A minibinder series against a SWIM-type domain-containing protein

The target was a SWIM-type domain-containing protein from Agaricomycetes.

Target sequence: MVMVTRSSELFPVLLAVLSSIDSDGVSDDALEQLRSFFPDSLLLAALDLIDQDSVIKYKTPWGRPQYEVLGSTASYSVFPELLSPGPNPLGCYCTCPAFAYSVLLSDSQLMCKHLLATLLAQRLSRCVERPIDQDDFAAVIVRQCS

Starting binder sequence: SLRKLLEILAMLIRKRDGYAAALFEFRPDEDDPNIAFRKQAKKYRKMKAAGELSPEDEAKQEYLFQSWRGYYLSSINIEDIEELIAASLQ

A model of the two together, with the target as the first chain:
């Protein structure tokens, strides 16, 4: 039985699975539960990004951290705010092409590998933390909205 | 400086409102830009599954996505700039 349905009905269950993961690692039970939501290739790609220390958390003393995931040819900004329950059923975003075309437009995936890697790395305490100052942060914002 | 941050905030608000208006052009019956996006994206997905998505429709789909992307990023950045402004006043 394939459960390829509305993402808004799946997110609470997925959030519960993610909440069960901590810095001790992804248990066999949690991994099996994640396989109900994601194909093996996507899960392995996300875990590989974490193993390569590719999930960067830019810490801000004034607010929301900024997340960047390093890819082979480009890096992508990730906004992992599943706790934003507004009319956006995902409450999250990644600037990569897979999120645009496979998640948002075609609805063929629940997440891209970058978003999944970020959510898992948060739970596993595996984000690489770096500081960012106010001038650099403001410059990023201006570039993003140019 | 505080003046520059306020100028950035004003620019972000104008962009957010412009992107929201673009989304409402797709779905004039909606008053929530995220719902407008989701419903219109669903319409395009149904058209594609039925083999009815023309190249012109694909261009509109891209414009729909870019409008939502602009709305989302500007909304997030407004919150972040407001937090930065508040921090700079302490």
């Amino acid at each position: 039985m394939v459960m390829v349905t509305r993402s808004s009905e799946l997110f609470p269950v997925l959030l519960a699975v993610l909440s069960s993961i901590d810095s001790d690692g992804v248990s066999d039970d949690a991994l099996e539960q994640l396989r109900s939501f994601f194909p093996d290739s996507l899960l392995l790609a996300a875990l590989d990004l974490i193993d390569q220390d590719s999930v960067i958390k830019y810490k801000t003393p004034w607010g929301r951290p900024q997340y960047e995931v390093l890819g082979s040819t480009a890096s992508y900004s990730v906004f992992p705010e599943l706790l934003s329950p507004g009319p956006n059923p995902l409450g999250c975003y990644c600037t990569c092409p897979a999120f645009a075309y496979s998640v948002l437009l075609s609805d063929s995936q629940l997440m891209c590998k970058h978003l999944l890697a970020t959510l898992l790395a948060q739970r596993l305490s595996r984000c690489v933390e770096r500081p960012i100052d106010q001038d650099d942060f403001a410059a990023v914002i201006v570039r993003q909205c140019s | 400086s505080l003046r520059k941050l306020l100028e950035i905030l004003a620019m972000l608000i104008r962009k957010r409102d412009g992107y929201a208006a673009a989304l409402f052009e797709f779905r004039p019956d909606e008053d929530d830009p995220n719902i407008a996006f989701r419903k219109q994206a669903k319409k395009y997905r149904k058209m594609k599954a039925a083999g009815e998505l023309s190249p012109e429709d694909e261009a509109k789909q891209e414009y729909l996505f870019q409008s939502w992307r602009g709305y989302y990023l500007s909304s997030i950045n407004i919150e972040d700039i407001e937090e930065l402004i508040a921090a700079s006043l302490q």

All structures, and all verdicts on whether a mutation helped, hurt or preserved binding, were computed rather than measured.

Step 1. Carrying D32I+E83Y, the modelled complex appeared less stable than that of the starting design, which remained the parent. Binder position 32, in a loop, had no lasting contact either way. In helix 3, Glu83 had hydrogen-bonded to the backbone of target Arg64, whereas Tyr83 lay against target Gly63 and Leu83. That packing may not have repaid the lost bond.

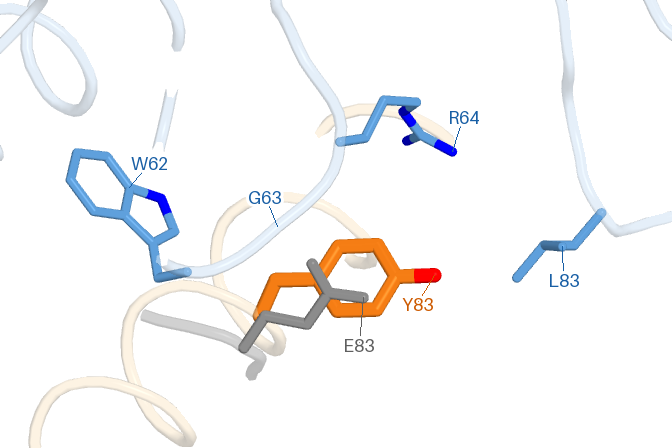
E83Y near target Trp62, Gly63, Arg64 and Leu83, with the old side chain gray, the new one orange and the target blue. The close-ups each come from a single predicted structure, whose polar contacts are dashed; the text goes by what most predictions agree on, which may be fewer bonds.

Step 2. K15Y+Q61W was a probable impairment to predicted binding. In helix 1, Tyr15 still touched target Cys145 but lacked the lysine's hydrogen bond to its backbone. Trp61 reached target Tyr101 as well as Leu105, while binder Phe37 and Arg45 lost contact with that leucine, perhaps displaced by the larger ring.

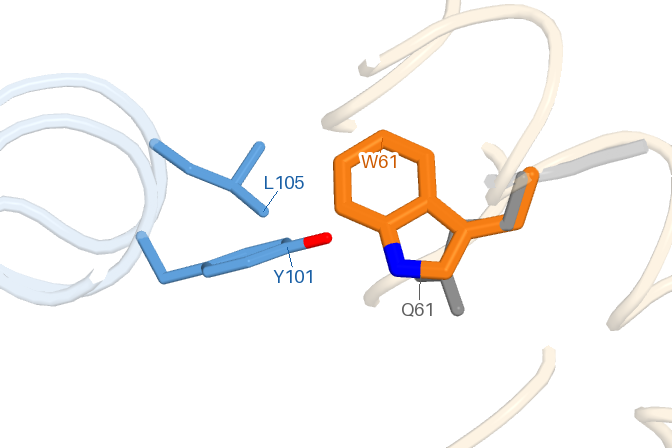
Q61W beside target Tyr101 and Leu105, with the old binder superimposed on the new pose.

Step 3. It seemed that F65L+L73Q, placed in the parent, was highly favorable to predicted binding, and this variant became the parent. Leu65 kept the phenylalanine's contacts with target Ala100, Leu104 and Leu105 and added Tyr101, suggesting a better fit against that helix. Leu73 had rested on target Phe79 and Tyr93, whereas Gln73 met the polar target Gln144. Binder Arg69 also gained a hydrogen bond to the backbone of target Thr95. Neither mutation was tested alone.

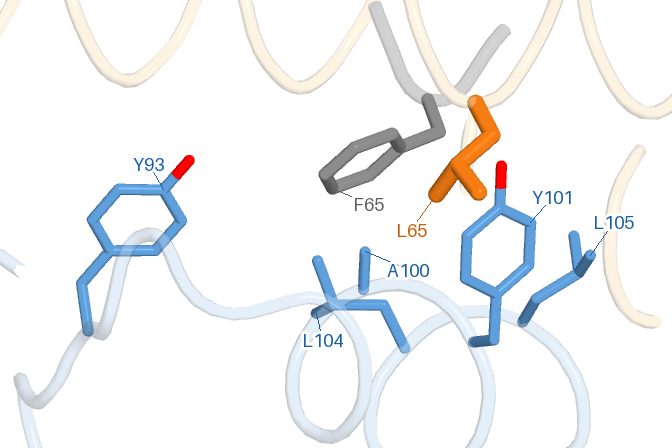
F65L among target Tyr93, Ala100, Tyr101, Leu104 and Leu105.

Step 4. Here L5F+L65W lowered predicted binding. Binder Leu5 had only grazed target Ala138, while Phe5 packed against it and Gln134. Trp65, however, lost target Leu105, and binder Phe37 and Arg45 lost contacts along the same target helix, possibly through crowding.

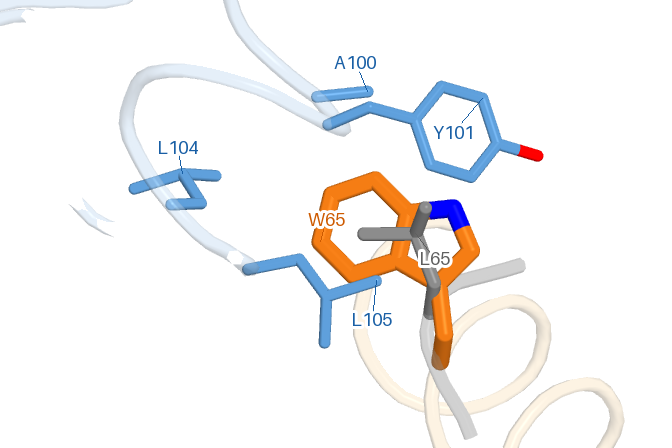
L65W against target Ala100, Tyr101, Leu104 and Leu105.

Step 5. Benchmarked against the parent, D80R+I81M ranked lower for predicted binding. Binder Asp80 had formed a salt bridge with target Arg64 and a hydrogen bond with target Gln66. Arg80 bonded to the target backbone instead but put a positive charge near Arg64, a plausible penalty. Met81 touched target Ile141, as isoleucine had.

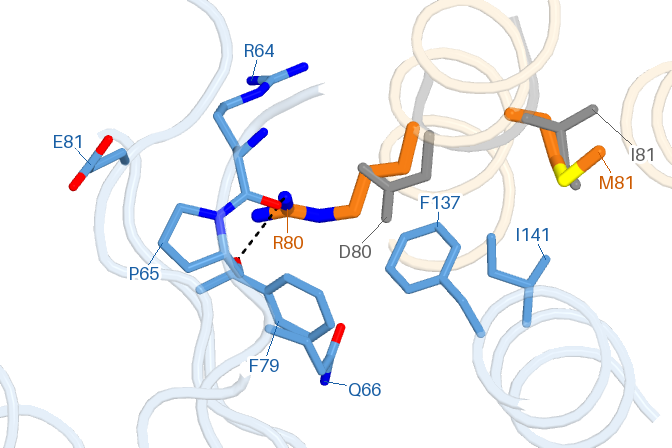
D80R+I81M near target Arg64, Pro65, Gln66, Phe137 and Ile141.

Step 6. With D80H+E83L, the modelled complex appeared far less stable than the parent's. His80 retained only target Phe137, and Leu83 merely brushed target Trp62 and Gly63. Both acids' bonds to target Arg64 were gone, as was the bond to Gln66, probably leaving this polar patch poorly satisfied.

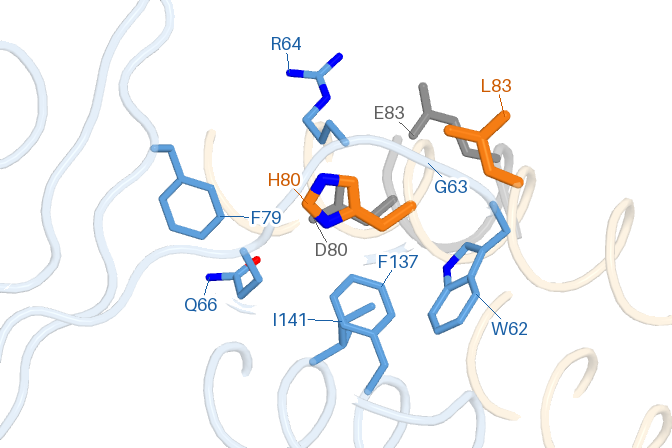
D80H+E83L near target Trp62, Gly63, Arg64, Gln66 and Phe137.

Step 7. F37Y+R38Q was a probable wash for predicted binding and was not kept. In helix 2, Tyr37 touched target Leu104 more lightly than phenylalanine had, and Gln38 traded a glancing contact with target Pro87 for one with Met3. Both positions looked peripheral.

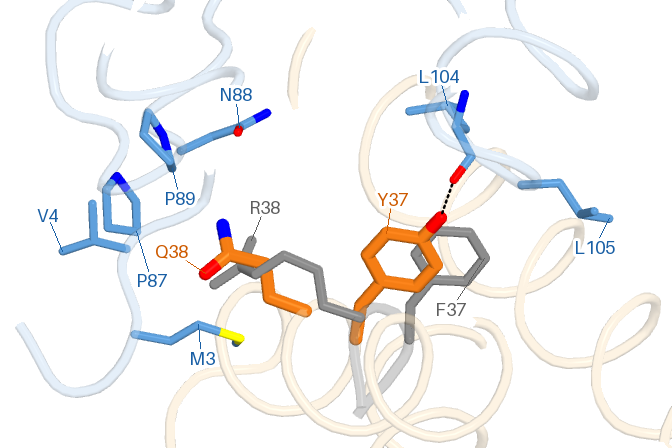
F37Y+R38Q near target Met3, Pro87, Leu104 and Leu105.

Step 8. Placed in the parent, I8V+E79A seemed unfavorable to computed binding. Val8 kept the isoleucine's contact with target Val142. Ala79 gave up the glutamate's salt bridge to target Arg64 and found no other partner, while binder Ile76 and Glu83 lost their hydrogen bonds to that arginine. These uncompensated losses may explain the decline.

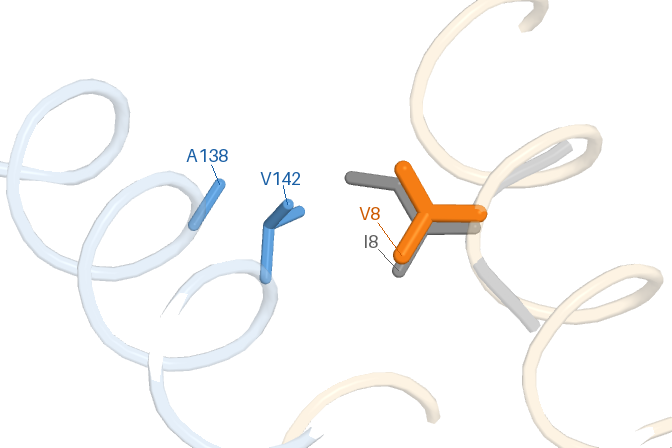
I8V beside target Ala138 and Val142.

Step 9. Here R69W+D80R sharply lowered predicted binding. Trp69 exchanged the arginine's hydrogen bond to the backbone of target Thr95 for one to Tyr93. Arg80 bonded to target Gln66 and Gln144, but the salt bridge to Arg64 was gone, and binder Leu65 lost target Leu104. The new bonds apparently did not compensate.

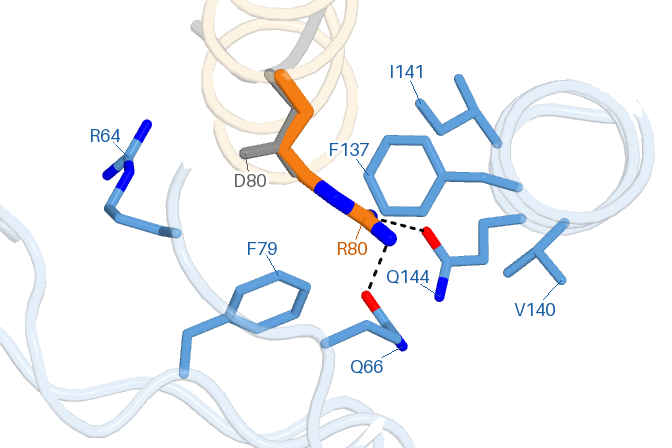
D80R among target Arg64, Gln66, Phe79, Phe137, Ile141 and Gln144.

Step 10. Compared with the parent, W68Y+Y72L ranked higher for predicted binding and was carried forward. Tyr68 kept target Leu104 but shed the tryptophan's contacts with Pro87 and Tyr93. Leu72 held target Tyr93, as tyrosine had, and added Leu104. Binder Glu79 gained hydrogen bonds to the backbone of target Leu83 and Ser84, so the smaller pair may have let helix 3 settle better.

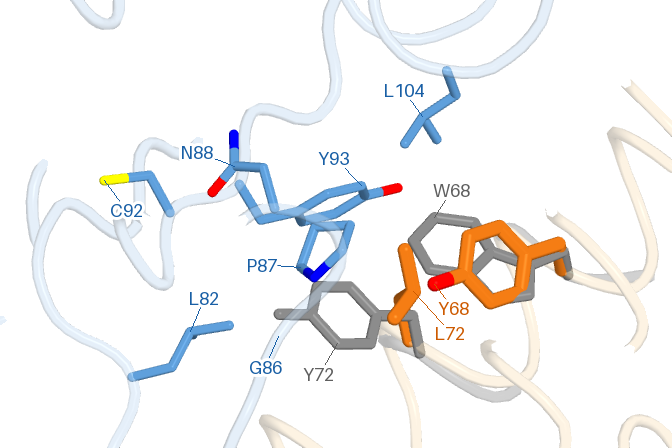
W68Y+Y72L near target Pro87, Tyr93 and Leu104.

Step 11. Carrying E79N+D80Y, the modelled complex appeared about as stable as that of the parent, which was retained. Both salt bridges to target Arg64 disappeared, and Asn79 kept only its packing against target Leu83. Tyr80 spread across target Arg64, Gln66, Phe79, Phe137 and Ile141 and bonded to the Pro65 backbone, which may have offset the loss.

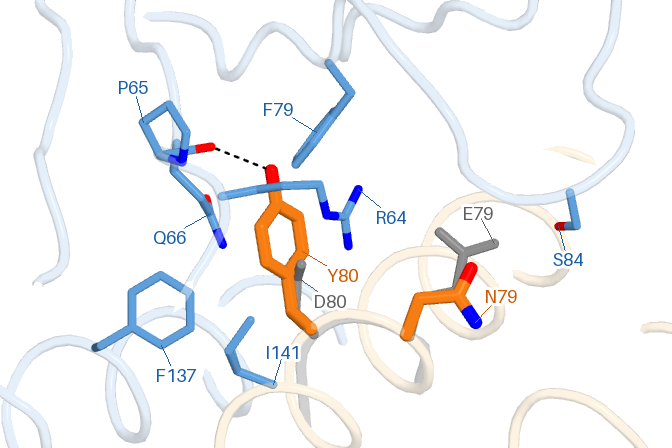
E79N+D80Y among target Arg64, Pro65, Gln66, Phe79, Phe137 and Ile141.

Step 12. L65W+Q73Y was predicted to be a severe impairment. Trp65 touched the same target residues as leucine, and Tyr73 added target Phe79 and a hydrogen bond to Gln144. Yet binder Gln61, Glu62 and Arg69 lost contacts with target Leu105, Tyr101 and Thr95, respectively, as though the added bulk had unseated helix 3.

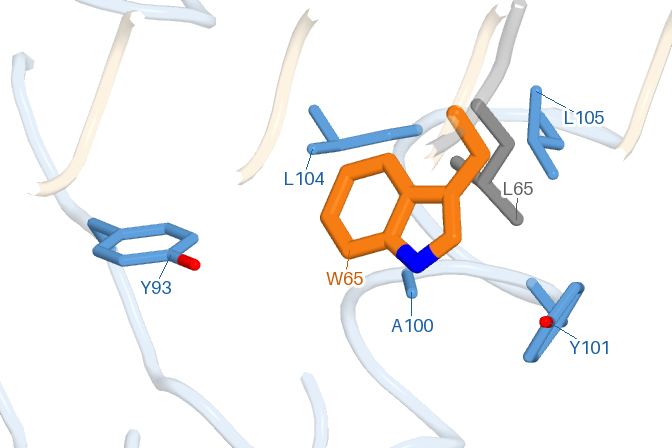
L65W beside target Tyr93, Ala100, Tyr101, Leu104 and Leu105.

Step 13. It seemed that R69M+L72I was inconsequential for predicted binding, and the parent stood. Met69 stayed on target Ala100 without the bond to Thr95, suggesting that this bond was dispensable. Ile72 kept target Tyr93 and swapped Leu104 for Pro87.

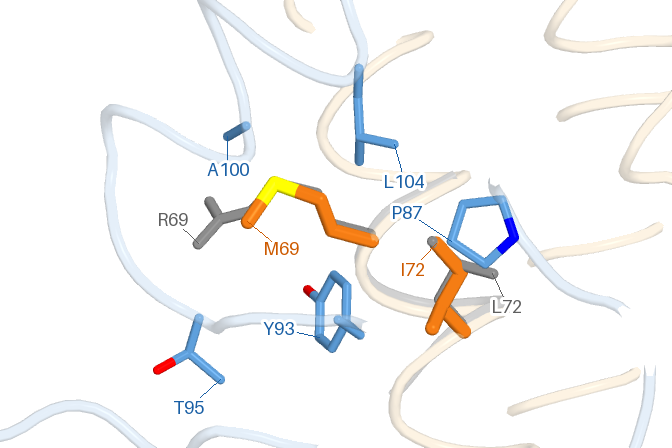
R69M+L72I near target Pro87, Tyr93, Thr95, Ala100 and Leu104.

Step 14. Here A41F+Q73F greatly lowered predicted binding. Phe41 pressed on target Leu105, which alanine had scarcely reached. Phe73 extended beyond target Gln144 to Phe79, Tyr93, Thr95 and Cys145. Meanwhile binder Phe37 and Tyr68 lost target Leu104, so the new rings may have gained contact at their neighbors' expense.

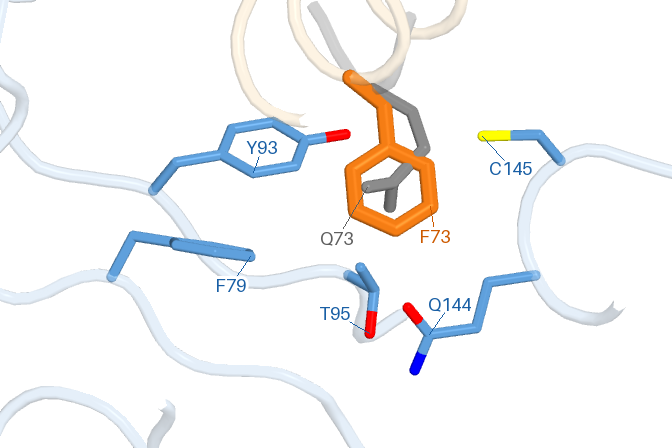
Q73F among target Phe79, Tyr93, Thr95, Gln144 and Cys145.

Step 15. Set against the parent, L65W+L84N ranked far lower for predicted binding. Trp65 kept the leucine's partners, but binder Gln61 and Glu62 again lost packing against target Leu105 and Tyr101. Asn84 stayed on target Trp62, reached Phe137 and hydrogen-bonded to Gln134, though an amide may suit those aromatic surroundings less well than leucine.

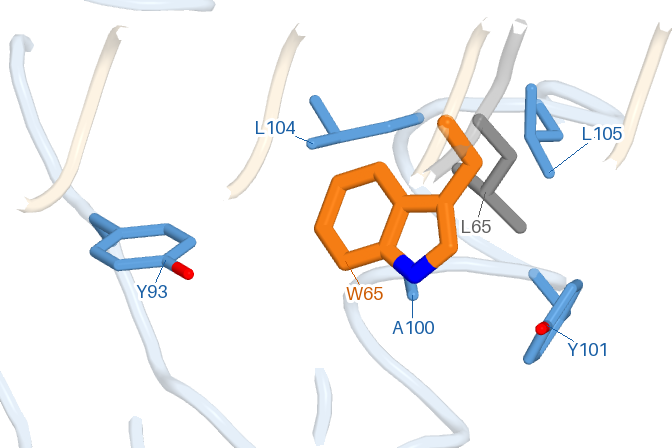
L65W facing target Tyr93, Ala100, Tyr101, Leu104 and Leu105.

Step 16. With D80A+L84M, the modelled complex appeared about as stable as the parent's, and the pair was not kept. Ala80 lost target Ile141 and the salt bridge to Arg64, but binder Glu83 formed its own bridge to that arginine, possibly standing in. Met84 kept target Trp62 and Gln134 and added Phe137.

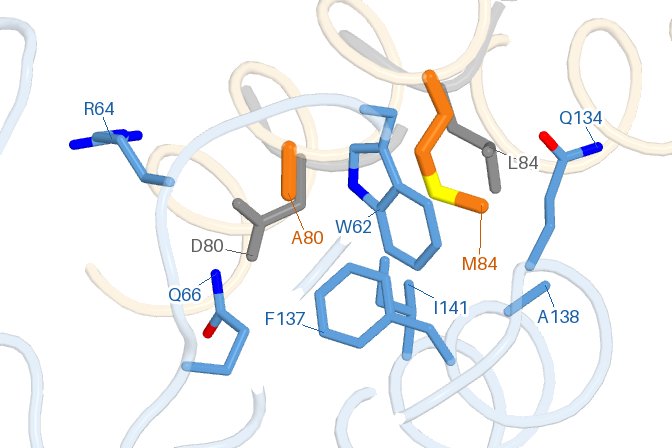
D80A+L84M near target Trp62, Arg64, Gln134, Phe137 and Ile141.

The best design overall was that of step 10, carrying F65L+W68Y+Y72L+L73Q. It ranked far above the start for predicted binding, and its interface was modelled with confidence.

Final binder sequence: SLRKLLEILAMLIRKRDGYAAALFEFRPDEDDPNIAFRKQAKKYRKMKAAGELSPEDEAKQEYLLQSYRGYLQSSINIEDIEELIAASLQ

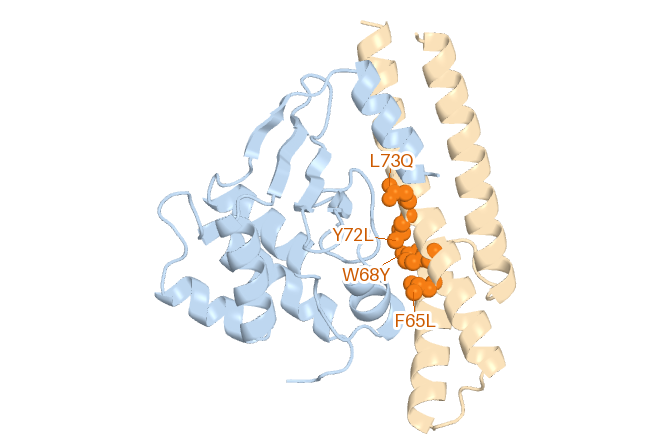
The whole final complex, with the target pale blue, the binder pale orange and the side chains that differ from the start as orange spheres.

The predictions favored an interface carried by binder helix 3, supported by helix 1 against target Val142 and Cys145. Facing target Tyr93 and the helix from Ala100 to Leu105, they preferred moderate size: Leu65, Tyr68, and leucine or isoleucine at 72. Further along, the best design set Gln73 against target Gln144, Ile76 against target Phe79, and Ile81 against target Ile141. Every variant with tryptophan at binder position 65 or an aromatic ring at 73 fared worse, although each carried a second mutation.

Around target Arg64, the predictions favored keeping acidic side chains among binder positions 79, 80 and 83. Glu79 and Asp80 were replaceable where new packing or another salt bridge appeared, but variants with arginine or histidine at 80, or without Glu83, all ranked lower. At binder position 84, beside target Trp62, nonpolar leucine or methionine looked the safer choice. Overall, the predictions disfavored added bulk that cost neighboring residues their contacts.